An arginine, paired with another on a helix rich in arginine and tyrosine, marks this site on a Marinobacter IS200 family transposase. The binder is an antibody Fv. All structures here are modelled, and every effect on binding is judged by computation from the predicted interface rather than measured.

Target: MPRTQRFCPAGIPQHIVQRGNNRQVIFRGNSDQAFYTNLMKNYAEEHRVSLHAWVLMDNHVHFLATPETDKSISLFMQAIGRRYVRYFNRRYDRTGSLWEGRFPLCQPSCPVGGFA

Starting Fv: VH: EVQLQESGPSLVKPSQTLSLTCSVTGDSITDNDNSWIRKFPGNKLEYMGYIIDNEFIAYHPSLKSRISITRDTSKNQHYLQLSSVTTEDTATYYCANNYPKYWGEGTLVTVSA VL: DIVLTQSPATLSVTPGDSVSLSCRASQSVSSNLHWYQQKSHESPRLLIKYVSKLDSGIPSRFSGSGSGTDFTLSINSVETEDFGMYFCQQDNTPHFTFGGGTKLEIK

Backbone model:
Amino acid sequence: MPRTQRFCPAGIPQHIVQRGNNRQVIFRGNSDQAFYTNLMKNYAEEHRVSLHAWVLMDNHVHFLATPETDKSISLFMQAIGRRYVRYFNRRYDRTGSLWEGRFPLCQPSCPVGGFA
Amino acid sequence: EVQLQESGPSLVKPSQTLSLTCSVTGDSITDNDNSWIRKFPGNKLEYMGYIIDNEFIAYHPSLKSRISITRDTSKNQHYLQLSSVTTEDTATYYCANNYPKYWGEGTLVTVSA
Amino acid sequence: DIVLTQSPATLSVTPGDSVSLSCRASQSVSSNLHWYQQKSHESPRLLIKYVSKLDSGIPSRFSGSGSGTDFTLSINSVETEDFGMYFCQQDNTPHFTFGGGTKLEIK
């Protein structure tokens, strides 16, 4: 069976989780979180994602977001994930992947207002 | 082999703008932090600031009104501009990349009338 | 600002002595603490990254330890080429900062 991408329908708020491989640390210092936050804001604007809330943890990130188009969250998460991996790998002398899985987890969620 | 080279004036008059170029060979600057550091007389080092991508920039707070760090990835160069210099800006200026591991040779810039 | 305080300011030793240089941070820098050597008329040279990892080509007589706010660079059996300035540097929190340096000089 071909691998299928989760769909995040336009206008529907989603709870998004992106994790490091094997629970590895993805933020080793405040500067890493500052860079990730900058990517998050820029790519959300570029790929038409409304960010409502977020939490940056040592080995994963959570956010609540509403995509403007059916592909907005997929494009957003792909861009931020790829760019952050290059940053993290160069900074910490790593090679290979950082993230668990090919695409971030998009979970069906409550209607707007029941979400946090 | 990664190499960095600073270029620019060695003498600048007070109130002018100091402009330096860092030329990088052996690696692309695109995915690296691109930094400027200076060493004052008396062996004090100051991390002036750095840029990652075109938009993530952090400057030393004492310099933020006078400093600009920019880059041109097509030329594999990054740049320092420091406006309104005084004699207290006399220092050896280094460009550096990656944490930094790779440093230029440094260029002495003297600010005097 | 994260202030890095290095001590002593100057350390006079005879080649063959073993020494330790201190770097103390005003708040935690996690493991994002690096050590540089700078000799007269040279660029800084990365010795140790992330507290204890020797950079490639650095002699094993150099070692680093510590965590959080207190860090030490150790040189086992100082050689004549080791004299010069030593700086710690943090990249945990923008803006990044250097310590004031320790001068290692011949007694």

Numbering runs sequentially along each chain. Binder residues are marked VH or VL, and unmarked residues belong to the target. Each candidate is built on and compared with the reference, the best design so far.

The first candidate changes VH Tyr99 to Phe in CDR-H3, where the tyrosine lies against Arg91 and hydrogen-bonds to Asp93. Predicted binding is improved, and this becomes the reference. The phenylalanine contacts Tyr87, Arg90 and Arg91, while VH Asn98 gains a hydrogen bond to Arg90. Without its hydroxyl, the ring probably settles better among the tyrosine and arginine side chains.

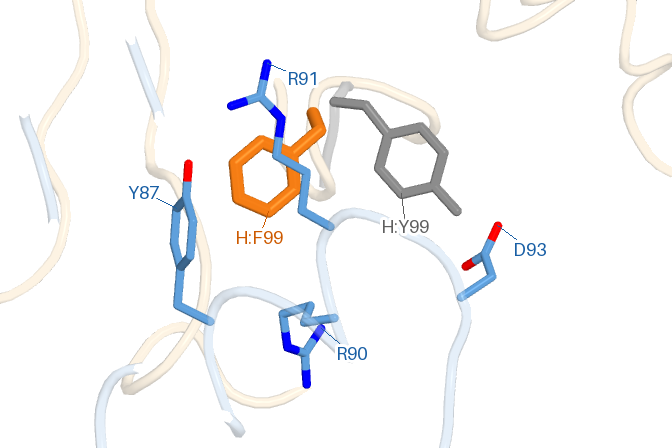
VH Tyr99 to Phe beside Tyr87, Arg90, Arg91 and Asp93, with the old side chain gray, the new one orange and target residues blue. Only one of the repeated predictions is pictured each time, with dashes for its possible hydrogen bonds; some don't hold up in repeat predictions, and the text doesn't count them.

The next candidate combines VH Asn98 to Asp, VL Asn32 to Thr and VL Phe96 to Leu. The original residues respectively bond to Arg90, bond to the Arg28 backbone and touch Ser31. It underperforms badly in silico. No reliable binding arrangement emerges, so contacts cannot identify the cause.

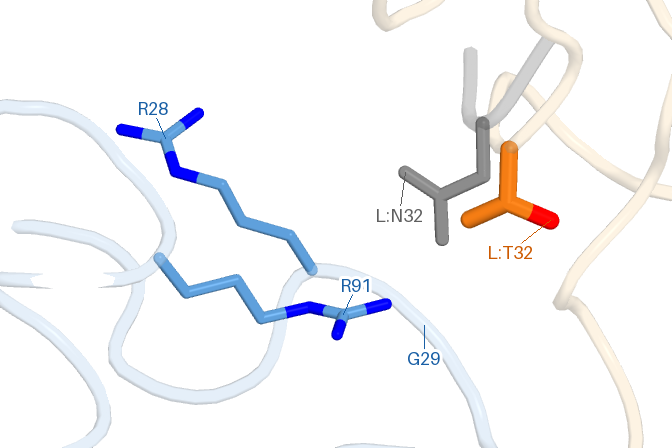
VL Asn32 to Thr near Arg28, Gly29 and Arg91.

VH Asn98 to Asp now accompanies VH Phe99 to Tyr and VH Phe56 to Asp, which replaces a CDR-H2 ring resting on Ala34, Phe35 and Asn38. The candidate ranks far worse. VH Asp98 forms a salt bridge with Arg90, but VH Asp56 keeps only Asn38 and VH Tyr99 only Arg91. The new charge pair apparently cannot repay the lost packing.

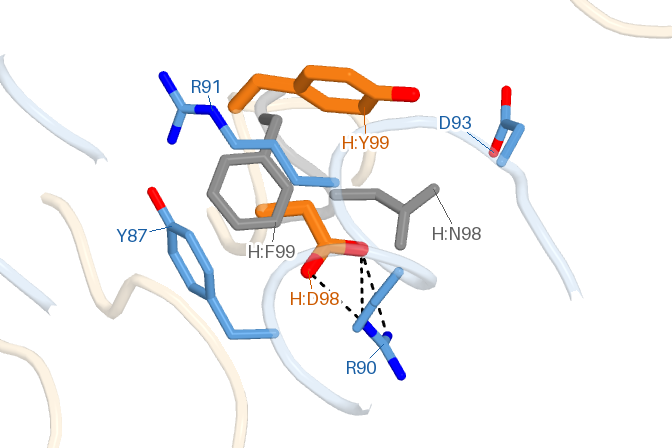
VH Phe99 to Tyr and VH Asn98 to Asp with Tyr87, Arg90, Arg91 and Asp93.

Another candidate makes the substitutions VH Ile52 to Leu, VH Phe56 to Tyr, VL Asn92 to Phe and VL His95 to Glu. VH Ile52 touches Phe35 and Tyr87, VH Phe56 covers its helical patch, and VL Asn92 pairs backbone to backbone with Asn30 and Ser31; VL His95 has no stable partner. The set outperforms the reference in silico and is carried forward.

Both VH replacements keep their partners, and VL Glu95 also lacks a stable contact. VL Phe92 preserves the backbone bonds while laying its ring against Gly29 and Asn30. This added surface may help, though no substitution can be credited alone.

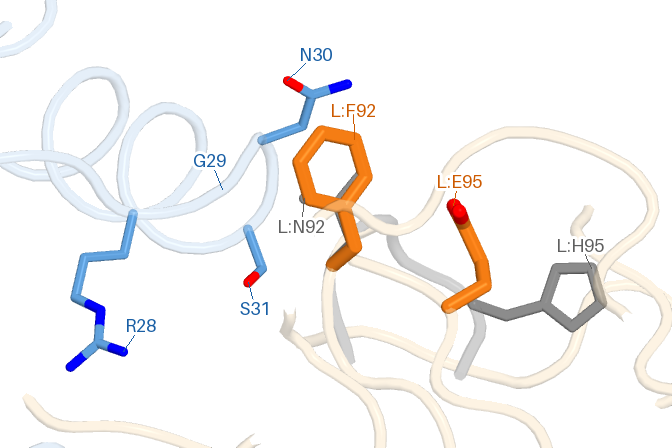
VL Asn92 to Phe and VL His95 to Glu, shown with Arg28, Gly29, Asn30 and Ser31.

VH Phe99 to Asn is then tried with VL Tyr50 to Arg and VL Pro94 to Leu. Besides the CDR-H3 ring, these replace a tyrosine against Tyr92 and a proline against Asn30 and Ser31. Predicted binding is sharply reduced. VH Asn99 holds no lasting contact, and VL Arg50 pairs with Asp93 but approaches the positive Arg28. Lost packing and charge repulsion are both plausible causes.

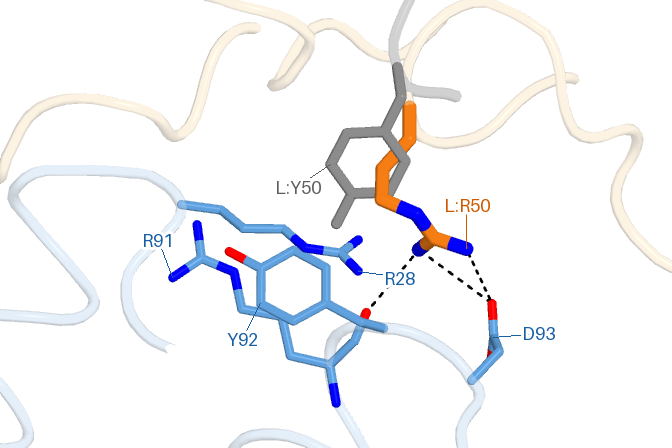
VL Tyr50 to Arg among Arg28, Arg91, Tyr92 and Asp93.

VH Leu52 to Val, on its own, shortens the side chain touching Phe35 and Tyr87. It is predicted to impair binding. Valine retains only Phe35, which suggests that it is too short to bridge the two rings.

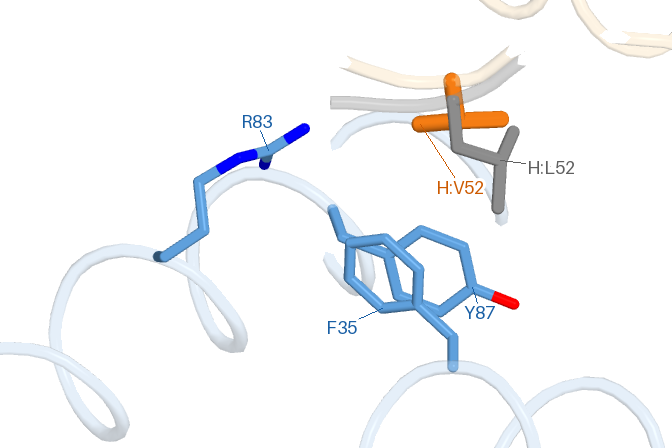
VH Leu52 to Val near Phe35, Arg83 and Tyr87.

The following candidate takes VH Tyr56 to Ser, VH Asn98 to Thr and VL Phe92 to Val. The rings cover the Phe35 patch and the Gly29 loop, while the asparagine now only grazes Arg90. It ranks much worse. VH Ser56 scarcely reaches the helix, VH Thr98 has no stable partner, and VL Val92 keeps only the backbone bonds. The smaller side chains probably leave too much surface uncovered.

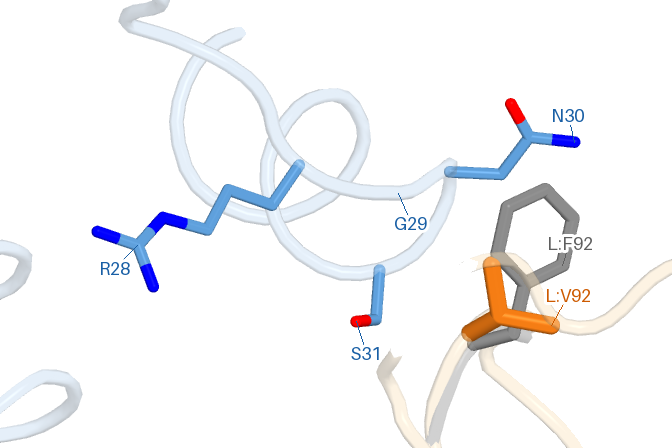
VL Phe92 to Val beside Arg28, Gly29, Asn30 and Ser31.

VH Asn98 to Asp returns with VL Asp55 to Leu, VL Phe92 to Tyr and VL Phe96 to Tyr. Of the old residues, only VL Phe92 is firmly engaged; VL Phe96 brushes Ser31 and Arg91, and VL Asp55 has no regular contact. This combination underperforms in silico. VL Tyr92 keeps the loop contacts and VL Tyr96 bonds to Arg91, but VH Asp27 and VH Asp31 lose their salt bridges to Arg90. Those losses may outweigh the new hydrogen bonding.

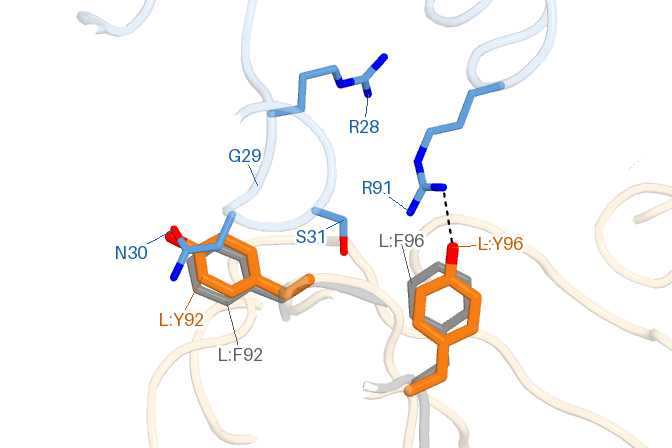
VL Phe92 to Tyr and VL Phe96 to Tyr with the Arg28 to Ser31 segment and Arg91.

Next, VH Leu52 to Ile joins VL Asn32 to Leu, VL Phe92 to Ser and VL Thr93 to Pro. The leucine and phenylalanine provide packing, whereas VL Asn32 lightly touches Arg28, Arg91 and Tyr92, and VL Thr93 skims Asn30 and Ser31. Predicted binding is greatly reduced, and the Fv cannot be placed with confidence. Proline might distort the neighboring backbone pairing, but no contacts are available to test this.

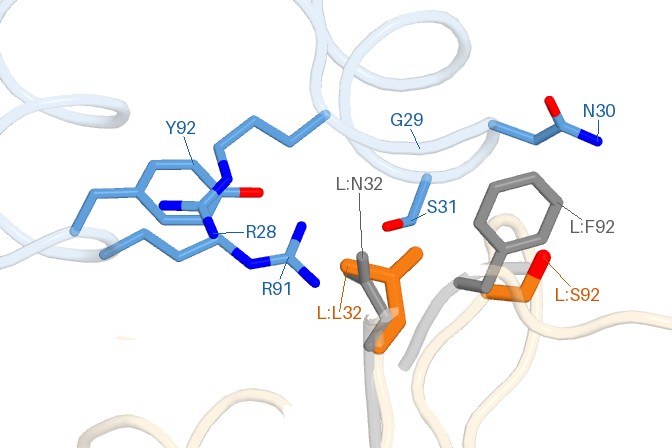
VL Phe92 to Ser and VL Asn32 to Leu, overlaid on the earlier design's pose near Arg28 to Ser31, Arg91 and Tyr92.

VH Asp27 to Gln, VH Asn98 to Glu and VL Pro94 to Phe together alter a salt bridge to Arg90, a glancing contact with that arginine, and the packing on Asn30 and Ser31. The candidate ranks far worse and yields no dependable complex. Glutamine lacks the charge for the bridge and phenylalanine may crowd Ser31, though both explanations are conjecture.

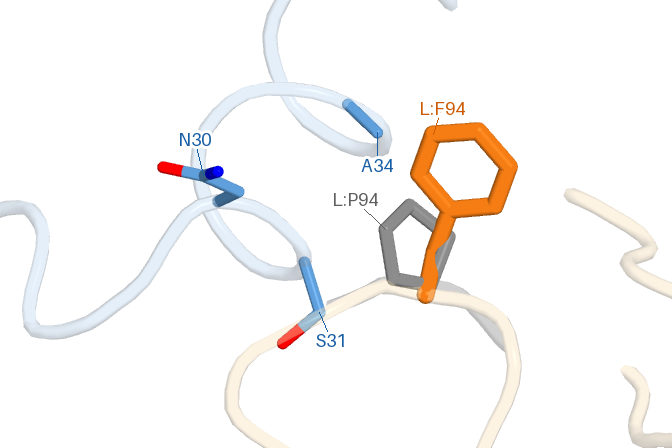
VL Pro94 to Phe, superimposed on the earlier design's pose beside Asn30, Ser31 and Ala34.

A further candidate carries VH Asp53 to Thr, VH Tyr56 to Phe, VL Thr93 to Ile and VL Phe96 to Val. The aspartate bridges Arg83 and Arg86, the tyrosine covers the Phe35 patch, and both VL residues make only faint contacts. The set is predicted to impair binding severely, leaving the Fv's position uncertain. Because phenylalanine has already served at VH 56, the lost acid is a likelier suspect, although it is not tested alone.

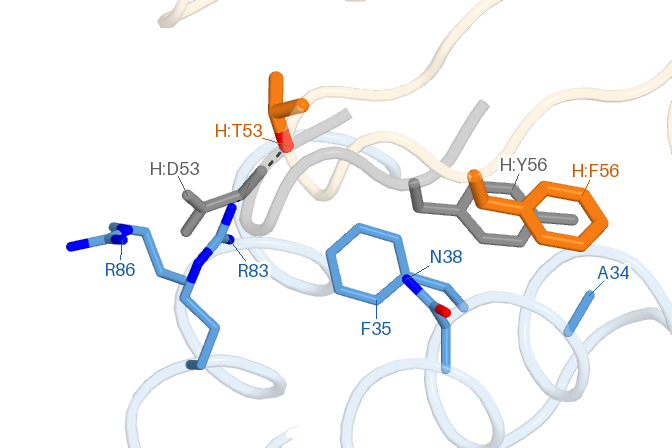
VH Asp53 to Thr and VH Tyr56 to Phe with Ala34, Phe35, Asn38, Arg83 and Arg86.

VH Leu52 to Phe is combined with VL Tyr50 to Phe and VL Phe96 to Val, changing residues that meet Phe35 and Tyr87, lean on Tyr92, and brush Ser31 and Arg91, respectively. Predicted binding is reduced. VH Phe52 additionally reaches Arg83 and VL Phe50 reaches Arg91, while VL Val96 loses touch. The contacts offer no clear explanation, and touching more residues need not mean a better fit.

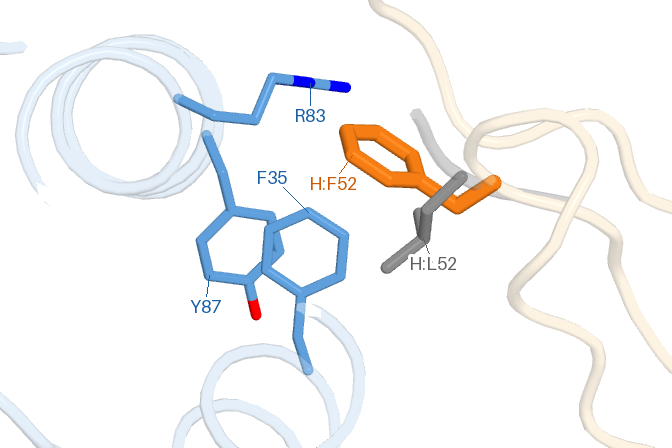
VH Leu52 to Phe among Phe35, Arg83 and Tyr87.

The next set is VH Thr30 to Pro, VH Asp31 to Gly, VH Leu52 to Ile and VL Pro94 to Gly. The threonine skims Arg86, the aspartate pairs with Arg90, and the leucine and proline pack as before. It underperforms by a wide margin in silico. VH Ile52 keeps both aromatic partners, but the glycines hardly meet the target and VH Phe99 leaves Arg90. Lost charge pairing and looser loops probably contribute.

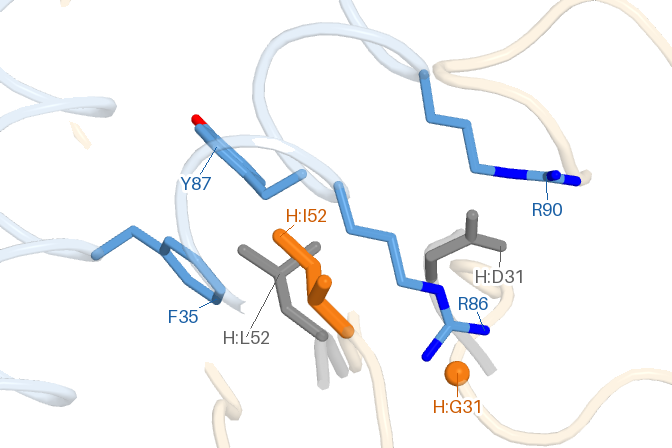
VH Leu52 to Ile and VH Asp31 to Gly near Phe35, Arg86, Tyr87 and Arg90.

VH Asp33 to Leu, VH Asn54 to Gly and VL Phe92 to Asn replace a residue without a stable contact, one touching Leu39, and the ring on Gly29 and Asn30. This candidate ranks worse. Neither new VH residue engages the target, and VL Asn92 hydrogen-bonds to the loop without covering it. The result fits a preference for a ring there, but does not isolate it.

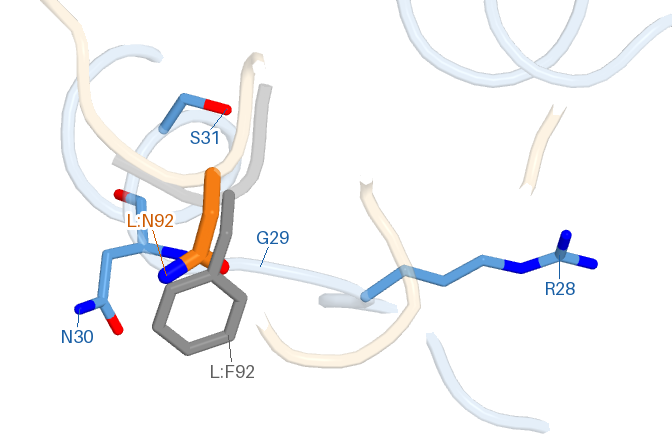
VL Phe92 to Asn beside Arg28, Gly29, Asn30 and Ser31.

VH Asn98 to Glu is now made alone, placing an acid where asparagine grazes Arg90. Predicted binding is reduced. The glutamate finds no lasting partner, VH Phe99 loses Tyr87 and Arg90, and VH Asp31 switches from Arg90 to Arg86. The substitution seems to disturb its neighbor's packing without securing a salt bridge of its own.

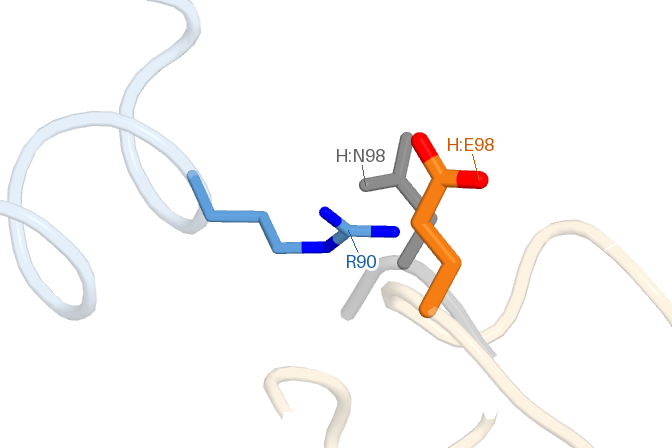
VH Asn98 to Glu near Arg90.

Another candidate takes VH Glu55 to Arg, VH Ala58 to Val and VL Asn32 to His. Neither VH residue has a stable contact, and the asparagine only skirts Arg28, Arg91 and Tyr92. The set is predicted to improve binding and becomes the reference.

VH Arg55 forms a salt bridge with Glu46, lies against Asn42 and bonds through its backbone to Asn38. VL His32 rests on Arg28 and hydrogen-bonds to Tyr92, while VH Val58 stays unengaged. VH Asp31 also trades Arg90 for Arg83 and Arg86. Reaching an acidic edge of this basic site and filling the space by Arg28 may both help, but their shares are unknown.

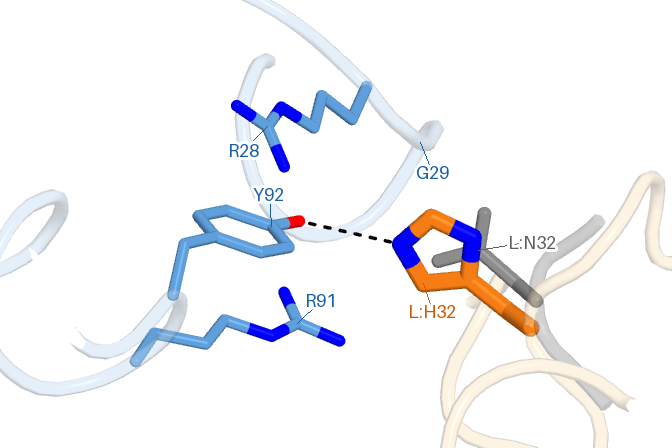
VL Asn32 to His with Arg28, Gly29, Arg91 and Tyr92.

VH Tyr56 to Asp and VH Phe99 to Tyr are then paired with VL Thr93 to Glu and VL Pro94 to Leu. The rings occupy their helical patches, the threonine skims Asn30 and Ser31, and the proline touches Ser31. The candidate ranks worse, and the Fv binds in a different modelled orientation. VH Asp56 meets Tyr43 and Arg83, VH Tyr99 meets Arg90, VL Glu93 bonds to Asn38, and VL Leu94 touches Asn42 and Tyr43. These contacts apparently do not compensate for the arrangement they replace.

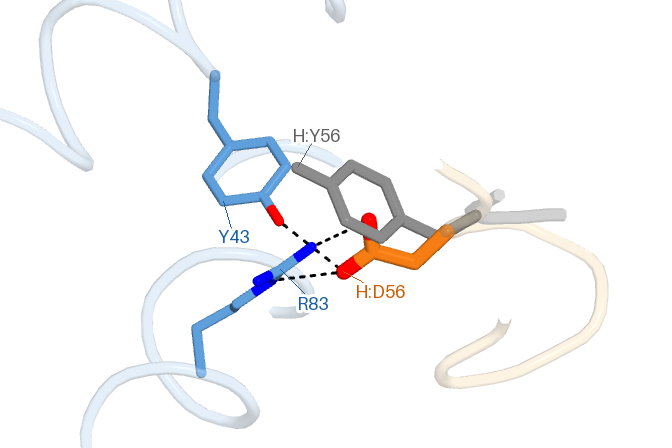
VH Tyr56 to Asp near Tyr43 and Arg83, with the old binder overlaid on the new pose.

The best design therefore carries VH Leu52, Arg55, Tyr56, Val58 and Phe99, with VL His32, Phe92 and Glu95. It ranks far better than the start, and its interface is predicted with confidence.

Final Fv: VH: EVQLQESGPSLVKPSQTLSLTCSVTGDSITDNDNSWIRKFPGNKLEYMGYILDNRYIVYHPSLKSRISITRDTSKNQHYLQLSSVTTEDTATYYCANNFPKYWGEGTLVTVSA VL: DIVLTQSPATLSVTPGDSVSLSCRASQSVSSHLHWYQQKSHESPRLLIKYVSKLDSGIPSRFSGSGSGTDFTLSINSVETEDFGMYFCQQDFTPEFTFGGGTKLEIK

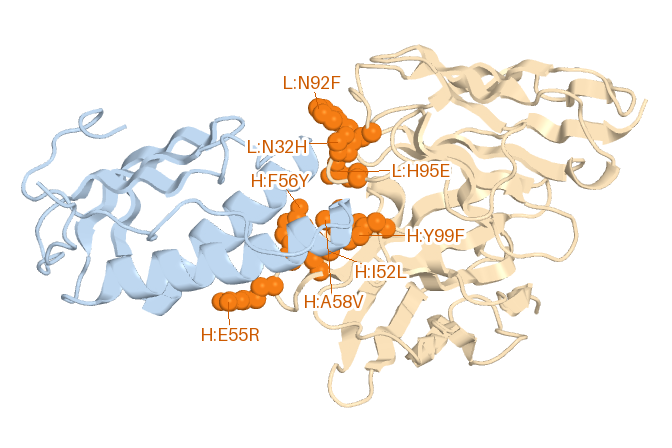
The final complex, with the target pale blue, the binder pale orange and side chains that differ from the start as orange spheres.

For this target, the predictions favor close packing bordered by well-placed charges. VH 99 prefers phenylalanine to tyrosine against Tyr87, Arg90 and Arg91. VH 52 suits an aliphatic side chain long enough to span Phe35 and Tyr87, and VH 56 an aromatic ring over Ala34, Phe35 and Asn38. CDR-L3 contributes backbone pairing with Asn30 and Ser31, a ring at VL 92 and proline at VL 94. Aspartates at VH 27, 31 and 53 and VL 91 meet the arginines, while VL Tyr50 and VL His32 flank Tyr92 and VH Arg55 reaches Glu46. Many of these preferences rest on grouped substitutions.

The predictions discourage shrinking the packing residues, removing the paired aspartates or placing positive charge near Arg28. They also discourage an acid at VH 98, since a charge appears useful on this arginine-rich surface only where it finds a partner and leaves the neighboring packing intact.